The target was a bacterial transcriptional regulator of the HxlR family.

Target sequence: MSTKNLYDGSCRIINSLNIISGKWKLPILCKLSPGNIRYNELKRQVRGITNIMLTRSLQELASHGLVVRIQHSNIPPHVEYGLTEHGKKLIPALDALKKWGEEQADFEQHEIKGYK

Starting antibody Fv, numbered sequentially along each chain: VH: QVQLPESGPRLVKPSETLSLTCSVSGELSYTGREELTWIRQHPGKGLEWIGNIFYDGYPEYSPSLKTRLTISIDTSKNQFYLRLNSATAADTAVYYCARFGYSLDDGGNTLHTDFVWGQGTTVTVSS VL: DIVMTQSPLSLPVTPGEPASISCRSSQSLDDDLGINTLDWYLQKPGQSPQLLIYLVSNRASGVPDRFSGSGSGTYFTLKISRVEAEDVGVYYCMQRILAPLTFGQGTKVEIK

Every structure and binding outcome here came from computational prediction, and none was measured.

## Step 1: CDR-H2 and CDR-L3

Against the target, the variant with heavy-chain D56E and Y58E and light-chain L101D was predicted to perform worse than the starting design. Neither could be placed reliably on the target, so no contacts explained the difference. The starting design remained the current lead.

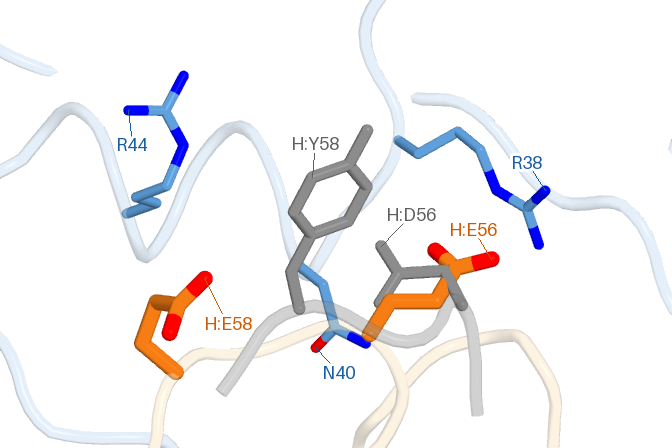
Heavy-chain D56E and Y58E with target Arg38, Asn40 and Arg44; old side chains are gray, new ones orange and target residues blue. Each close-up shows one of several predicted models, with close polar atoms joined by dashes; the text counts only contacts that most of the models share.

## Step 2: CDR-H2 and CDR-L3

Heavy-chain Y58F with light-chain I97T and A99F rendered the binder less potent in the prediction. Its placement was again too uncertain to interpret, and the edits were dropped.

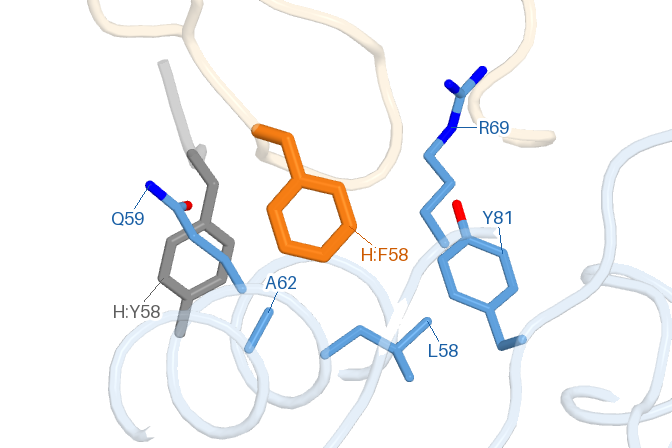
Heavy-chain Y58F with target Leu58, Gln59, Ala62, Arg69 and Tyr81, the old binder laid onto the new pose.

## Step 3: CDR-H1 and CDR-L3

Carrying heavy-chain G32D and light-chain R96S, the modelled complex appeared far more stable, and this became the current lead.

A credible pose emerged. Heavy-chain Asp32 lay against the target's Tyr39 and Val79, formed a salt bridge with Arg69 and hydrogen-bonded to Tyr81. Light-chain Ser96 made a backbone hydrogen bond to target Thr50. Adding an acid and removing a base plausibly suited this lysine- and arginine-rich surface, though neither edit was tested alone.

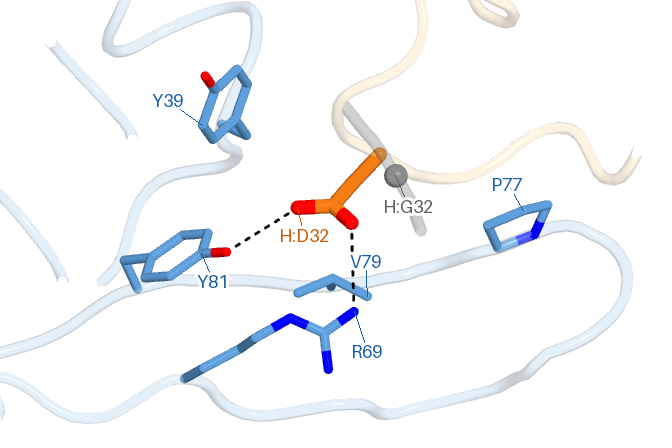
Heavy-chain G32D with target Tyr39, Arg69, Pro77, Val79 and Tyr81.

## Step 4: CDR-H2 and CDR-L1

Heavy-chain D56R with light-chain D32E and T37L was predicted to reduce binding, and was not kept.

Heavy-chain Asp56 had hydrogen-bonded to target Asn40 and paired with Arg44. Arginine retained only a backbone bond to Asn40, and losing the charge pair was a likely cost. Light-chain Glu32 loosened contact with target Gly22, while Leu37 added target Met53 to its Ile52 contact.

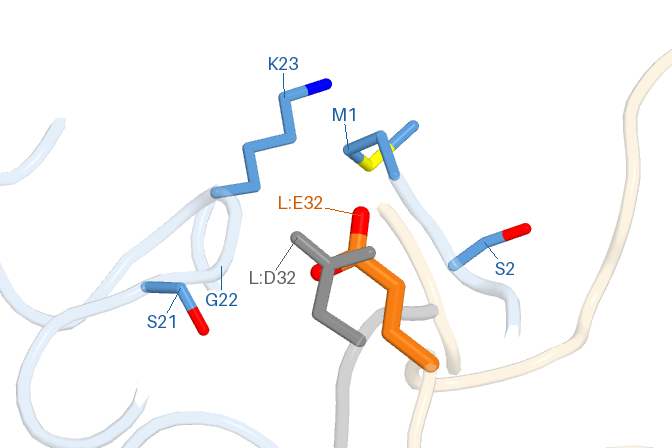
Light-chain D32E with target Met1, Ser2, Ser21, Gly22 and Lys23.

## Step 5: CDR-H1, CDR-H3 and CDR-L1

The variant with heavy-chain R33D and Y102L and light-chain I35F was predicted to outperform the current lead, and replaced it.

Heavy-chain Asp33 kept arginine's contacts with target Tyr39 and Asn51 and added a hydrogen bond to Thr55. Heavy-chain Tyr102 had only grazed the target, whereas leucine settled against its Ile52 and Thr55, suggesting a better hydrophobic fit. Light-chain Phe35, like isoleucine, rested on target Arg56, which gained a salt bridge to light-chain Asp31.

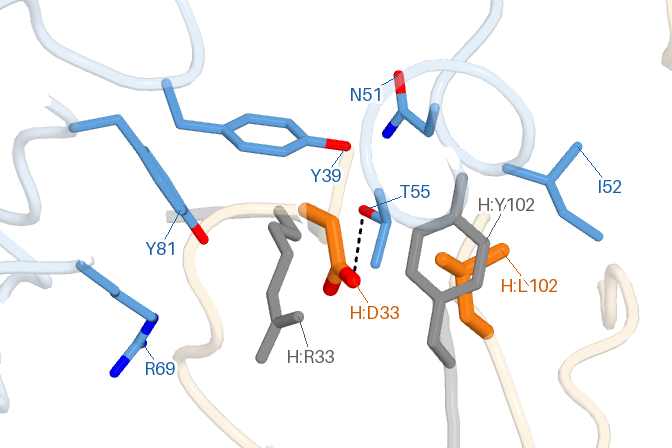
Heavy-chain R33D and Y102L with target Tyr39, Asn51, Ile52, Thr55, Arg69 and Tyr81.

## Step 6: CDR-H1

Heavy-chain Y30N and E35R rendered the binder far less potent in the prediction, and were discarded.

The variant had no dependable pose. Tyr30 had covered target Ile75 and Pro77, and Glu35 had paired with target Lys43. Shrinking the ring and placing arginine opposite a lysine could each have hurt.

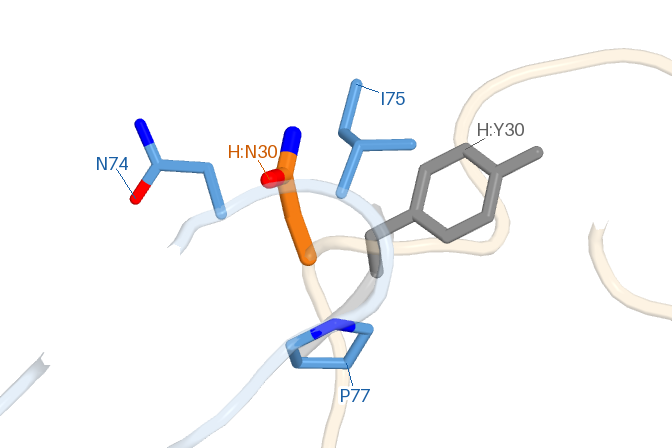
Heavy-chain Y30N with target Asn74, Ile75 and Pro77, the variant laid onto the earlier pose.

## Step 7: CDR-H1 and CDR-L1

Carrying heavy-chain Y30W and light-chain D31N, the modelled complex appeared about as stable as the current lead, which stayed.

Heavy-chain Trp30 held target Pro77 but lost Ile75. Light-chain Asn31 kept target Met53 but lost the salt bridge to Arg56, while light-chain Phe35 gained contact with Met53. That bridge therefore seemed dispensable.

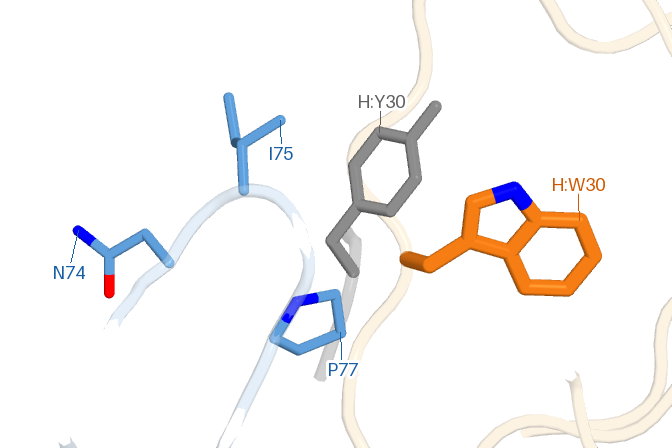
Heavy-chain Y30W with target Asn74, Ile75 and Pro77.

## Step 8: CDR-L1 and CDR-L3

Light-chain D32S, I97F and L98E were together predicted to enhance binding, and passed into the current lead.

Ile97 had touched only target Met53. Phenylalanine spread across Lys23, Trp24 and Met53, with a backbone hydrogen bond to Trp24. Glu98 kept leucine's contact with target Trp24 and exchanged Gly48 for a salt bridge to Lys23. Broader packing and charge pairing probably outweighed Ser32 losing its hydrogen bond to the target's Lys23 backbone. Meanwhile, heavy-chain Asp32 switched partners from target Arg69 to Arg38.

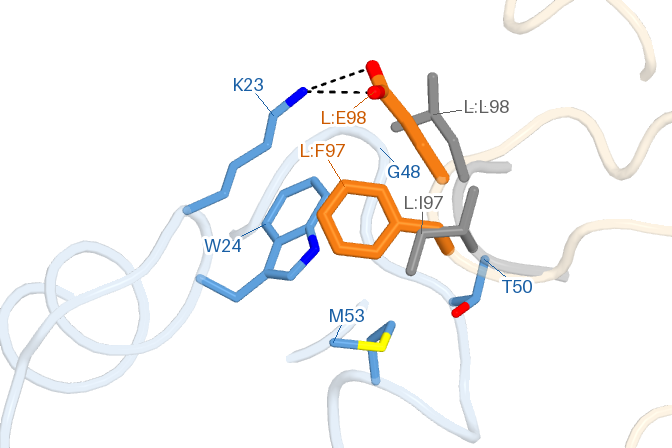
Light-chain I97F and L98E with target Lys23, Trp24, Gly48, Thr50 and Met53.

## Step 9: CDR-L1 and CDR-L3

The light-chain S32I, F97N and E98S variant was predicted to perform far worse than the current lead, and was set aside.

No trustworthy pose remained. Ser32 had been marginal, so the likelier cause was replacing both the ring and the acid beside target Lys23 and Trp24 with small polar groups.

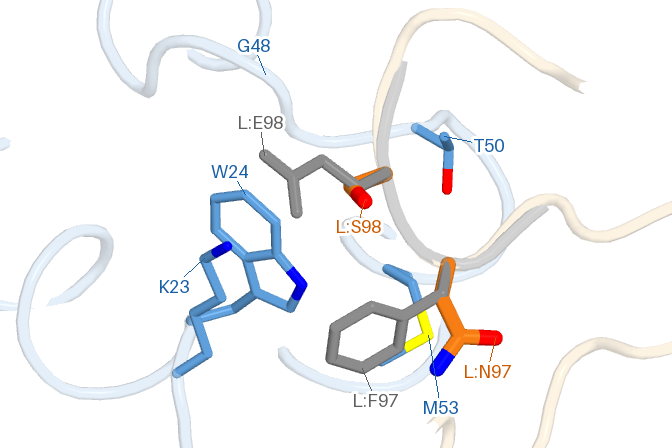
Light-chain F97N and E98S with target Lys23, Trp24, Gly48, Thr50 and Met53, the variant laid onto the earlier pose.

## Step 10: CDR-L1 and CDR-L3

Light-chain D31E, L33A and E98Q left predicted potency about the same, and were not adopted.

The longer Glu31 added packing and a hydrogen bond at target Trp24, while Ala33 gave up leucine's contacts with target Lys25 and Glu60. Gln98 still touched target Trp24 and replaced the Lys23 salt bridge with a hydrogen bond. Gains and losses may have cancelled, but charge at light-chain 98 did not seem essential.

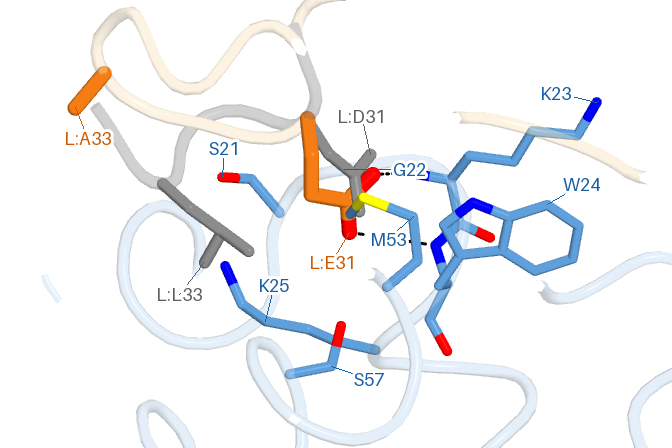
Light-chain D31E and L33A with target Ser21, Gly22, Lys23, Trp24, Lys25, Met53 and Ser57.

## Step 11: CDR-H2 and CDR-H3

Carrying heavy-chain Y58D and L102Y, the modelled complex appeared less stable than the current lead, which was retained.

Asp58 lay against target Arg44 as tyrosine had, without forming a salt bridge. The restored Tyr102 touched target Ile52 but lost Thr55, again suggesting that leucine fitted better. Light-chain Phe97 also lost its packing against target Trp24.

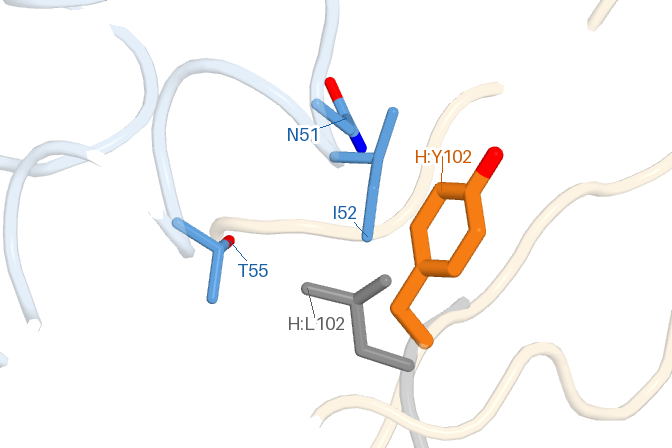
Heavy-chain L102Y with target Asn51, Ile52 and Thr55.

## Step 12: CDR-H1, CDR-L2 and CDR-L3

Heavy-chain D33S with light-chain L55I and F97G was predicted to reduce binding, and was dropped.

Light-chain Gly97 lost all of the ring's contacts with target Lys23, Trp24 and Met53, leaving a backbone bond to Thr50. Heavy-chain Ser33 kept its backbone bond to target Asn51 but lost Tyr39. Light-chain 55 was peripheral either way, so lost packing at the other two positions seemed the likelier cost.

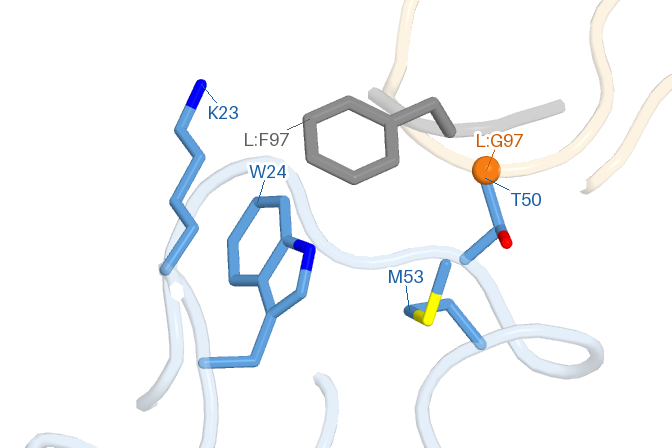
Light-chain F97G with target Lys23, Trp24, Thr50 and Met53.

## Step 13: CDR-H2, CDR-L1 and CDR-L3

The variant with heavy-chain Y58F and light-chain T37N and A99P was predicted to perform far worse than the current lead, and was discarded.

Its pose was unreliable. Light-chain Ala99 had shared a backbone hydrogen bond with target Gly48, which proline, with its constrained backbone and no amide hydrogen, could have disrupted. Light-chain Asn37 might also have suited hydrophobic target Ile52 and Met53 less than threonine had. Heavy-chain Phe58 only removed a hydroxyl from the ring beside target Arg44.

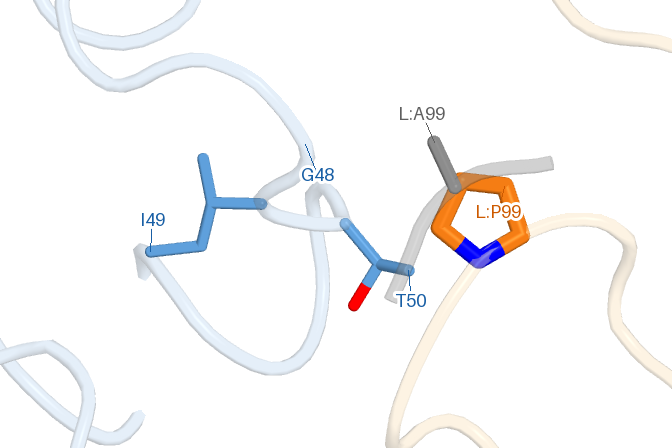
Light-chain A99P with target Gly48, Ile49 and Thr50.

## Step 14: CDR-H1, CDR-H2 and CDR-L1

Heavy-chain E35Q and D56G with light-chain D31T rendered the binder far less potent in the prediction, and were not kept.

Three acids disappeared, along with any reliable pose. Heavy-chain Glu35 and Asp56 had paired with target Lys43 and Arg44, and light-chain Asp31 had hydrogen-bonded to the target's Lys23 backbone. Since a neutral light-chain 31 was tolerated in step 7, the heavy-chain losses were the stronger suspects.

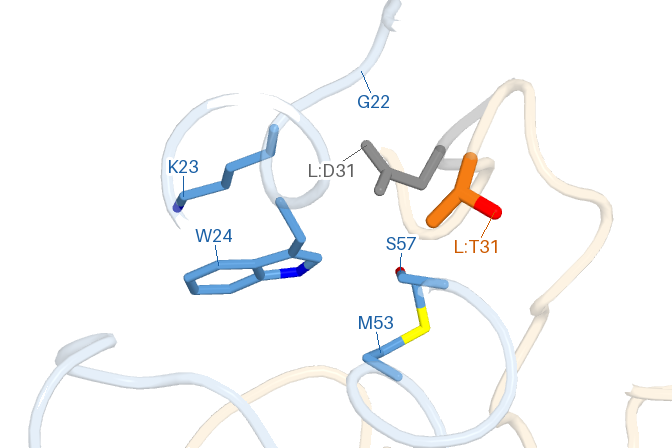
Light-chain D31T with target Gly22, Lys23, Trp24, Met53 and Ser57, the variant laid onto the earlier pose.

## Step 15: CDR-H2, CDR-H3 and CDR-L3

Carrying heavy-chain Y58R and L102P and light-chain S96L, the modelled complex appeared less stable than the current lead, which stayed.

Heavy-chain Arg58 paired with target Glu41 but brought a like charge close to Arg44, whose salt bridge to heavy-chain Asp56 vanished. Heavy-chain Pro102 lost target Ile52 and only brushed Thr55. These costs apparently outweighed light-chain Leu96 reaching target Ile52 while keeping the backbone bond to Thr50.

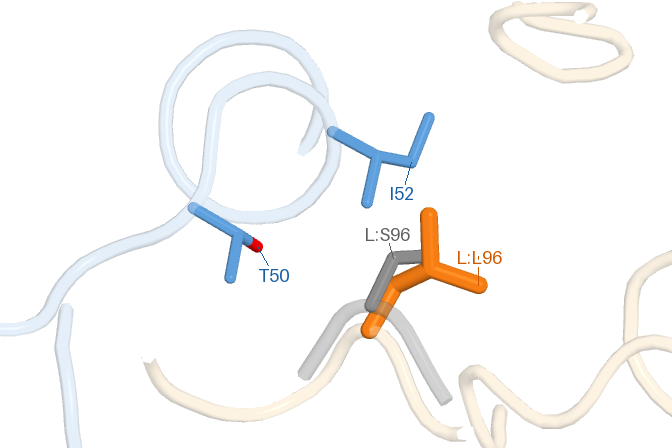
Light-chain S96L with target Thr50 and Ile52.

## Step 16: CDR-H1, CDR-L1 and CDR-L3

Heavy-chain D33Y with light-chain F35Y and A99I was predicted to do little to binding, so the current lead stood.

Heavy-chain Tyr33 kept aspartate's contacts, reached target Val79 and hydrogen-bonded to Arg69 and Tyr81. Light-chain Tyr35 stayed on target Arg56, and light-chain Ile99 preserved the backbone bond to target Gly48 while adding Ile49. The contacts did not explain why these additions brought no gain.

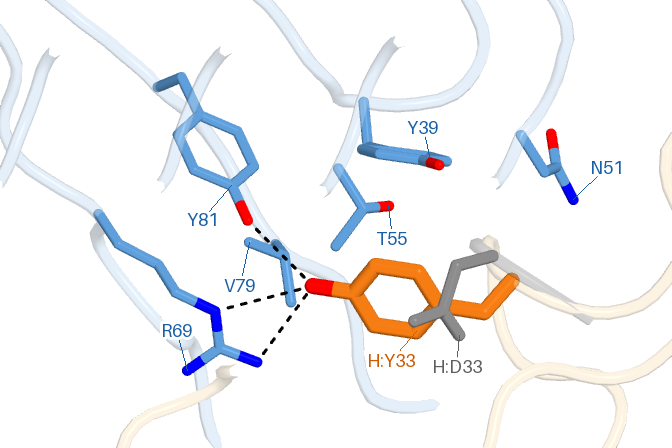
Heavy-chain D33Y with target Tyr39, Asn51, Thr55, Arg69, Val79 and Tyr81.

## Step 17: CDR-H1 and CDR-H2

The heavy-chain T31G, D32N and D56N variant was predicted to perform worse than the current lead, and was dropped.

Gly31 largely lost threonine's contact with target Pro77. Asn32 lost the salt bridge to target Arg38 and most of its packing, while Asn56 kept the hydrogen bond to target Asn40 but lost the bridge to Arg44. Asparagine is shaped much like aspartate, so the missing charges probably mattered.

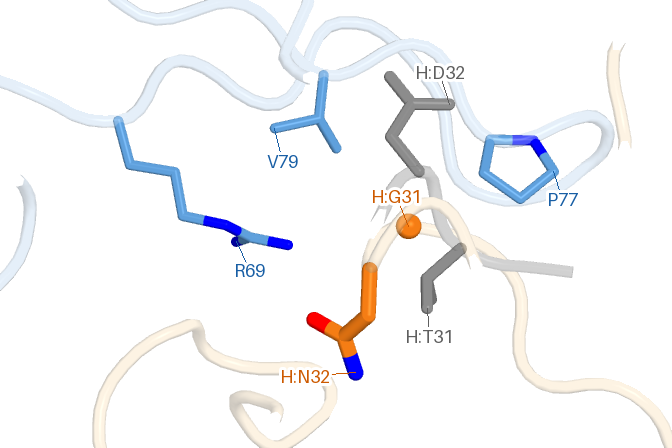
Heavy-chain D32N and T31G with target Arg69, Pro77 and Val79, the old binder laid onto the new pose.

## What the target wants

The best design overall came from step 8, carrying heavy-chain G32D, R33D and Y102L and light-chain D32S, I35F, R96S, I97F and L98E. It was predicted to bind far better than the start, with moderate confidence in the modelled interface.

Final sequence: VH: QVQLPESGPRLVKPSETLSLTCSVSGELSYTDDEELTWIRQHPGKGLEWIGNIFYDGYPEYSPSLKTRLTISIDTSKNQFYLRLNSATAADTAVYYCARFGLSLDDGGNTLHTDFVWGQGTTVTVSS VL: DIVMTQSPLSLPVTPGEPASISCRSSQSLDDSLGFNTLDWYLQKPGQSPQLLIYLVSNRASGVPDRFSGSGSGTYFTLKISRVEAEDVGVYYCMQSFEAPLTFGQGTKVEIK

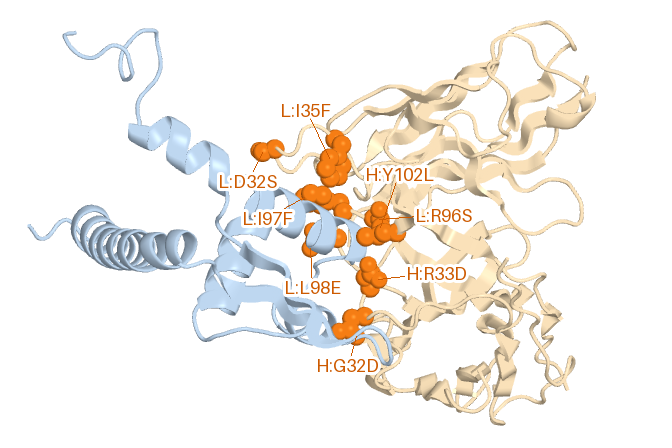
The final complex, with the target pale blue, the binder pale orange and side chains differing from the start as orange spheres.

Because edits came in groups, each position's role remained an inference. The predictions favored acids at heavy-chain 32, 35 and 56, facing target Arg38, Lys43 and Arg44, with heavy-chain Glu60 also pairing with Lys43. They favored leucine at heavy-chain 102 against target Ile52 and Thr55, phenylalanine at light-chain 97 across target Lys23, Trp24 and Met53, and glutamate or glutamine at light-chain 98 to reach Lys23.

Backbone hydrogen bonds from heavy-chain 33 and light-chain 96 and 99, to target Asn51, Thr50 and Gly48 respectively, survived several side-chain changes. Even so, the predictions argued against proline at light-chain 99 or heavy-chain 102, small residues at light-chain 97, neutralizing the heavy-chain acids, and placing arginine opposite the target's Lys43 or Arg44.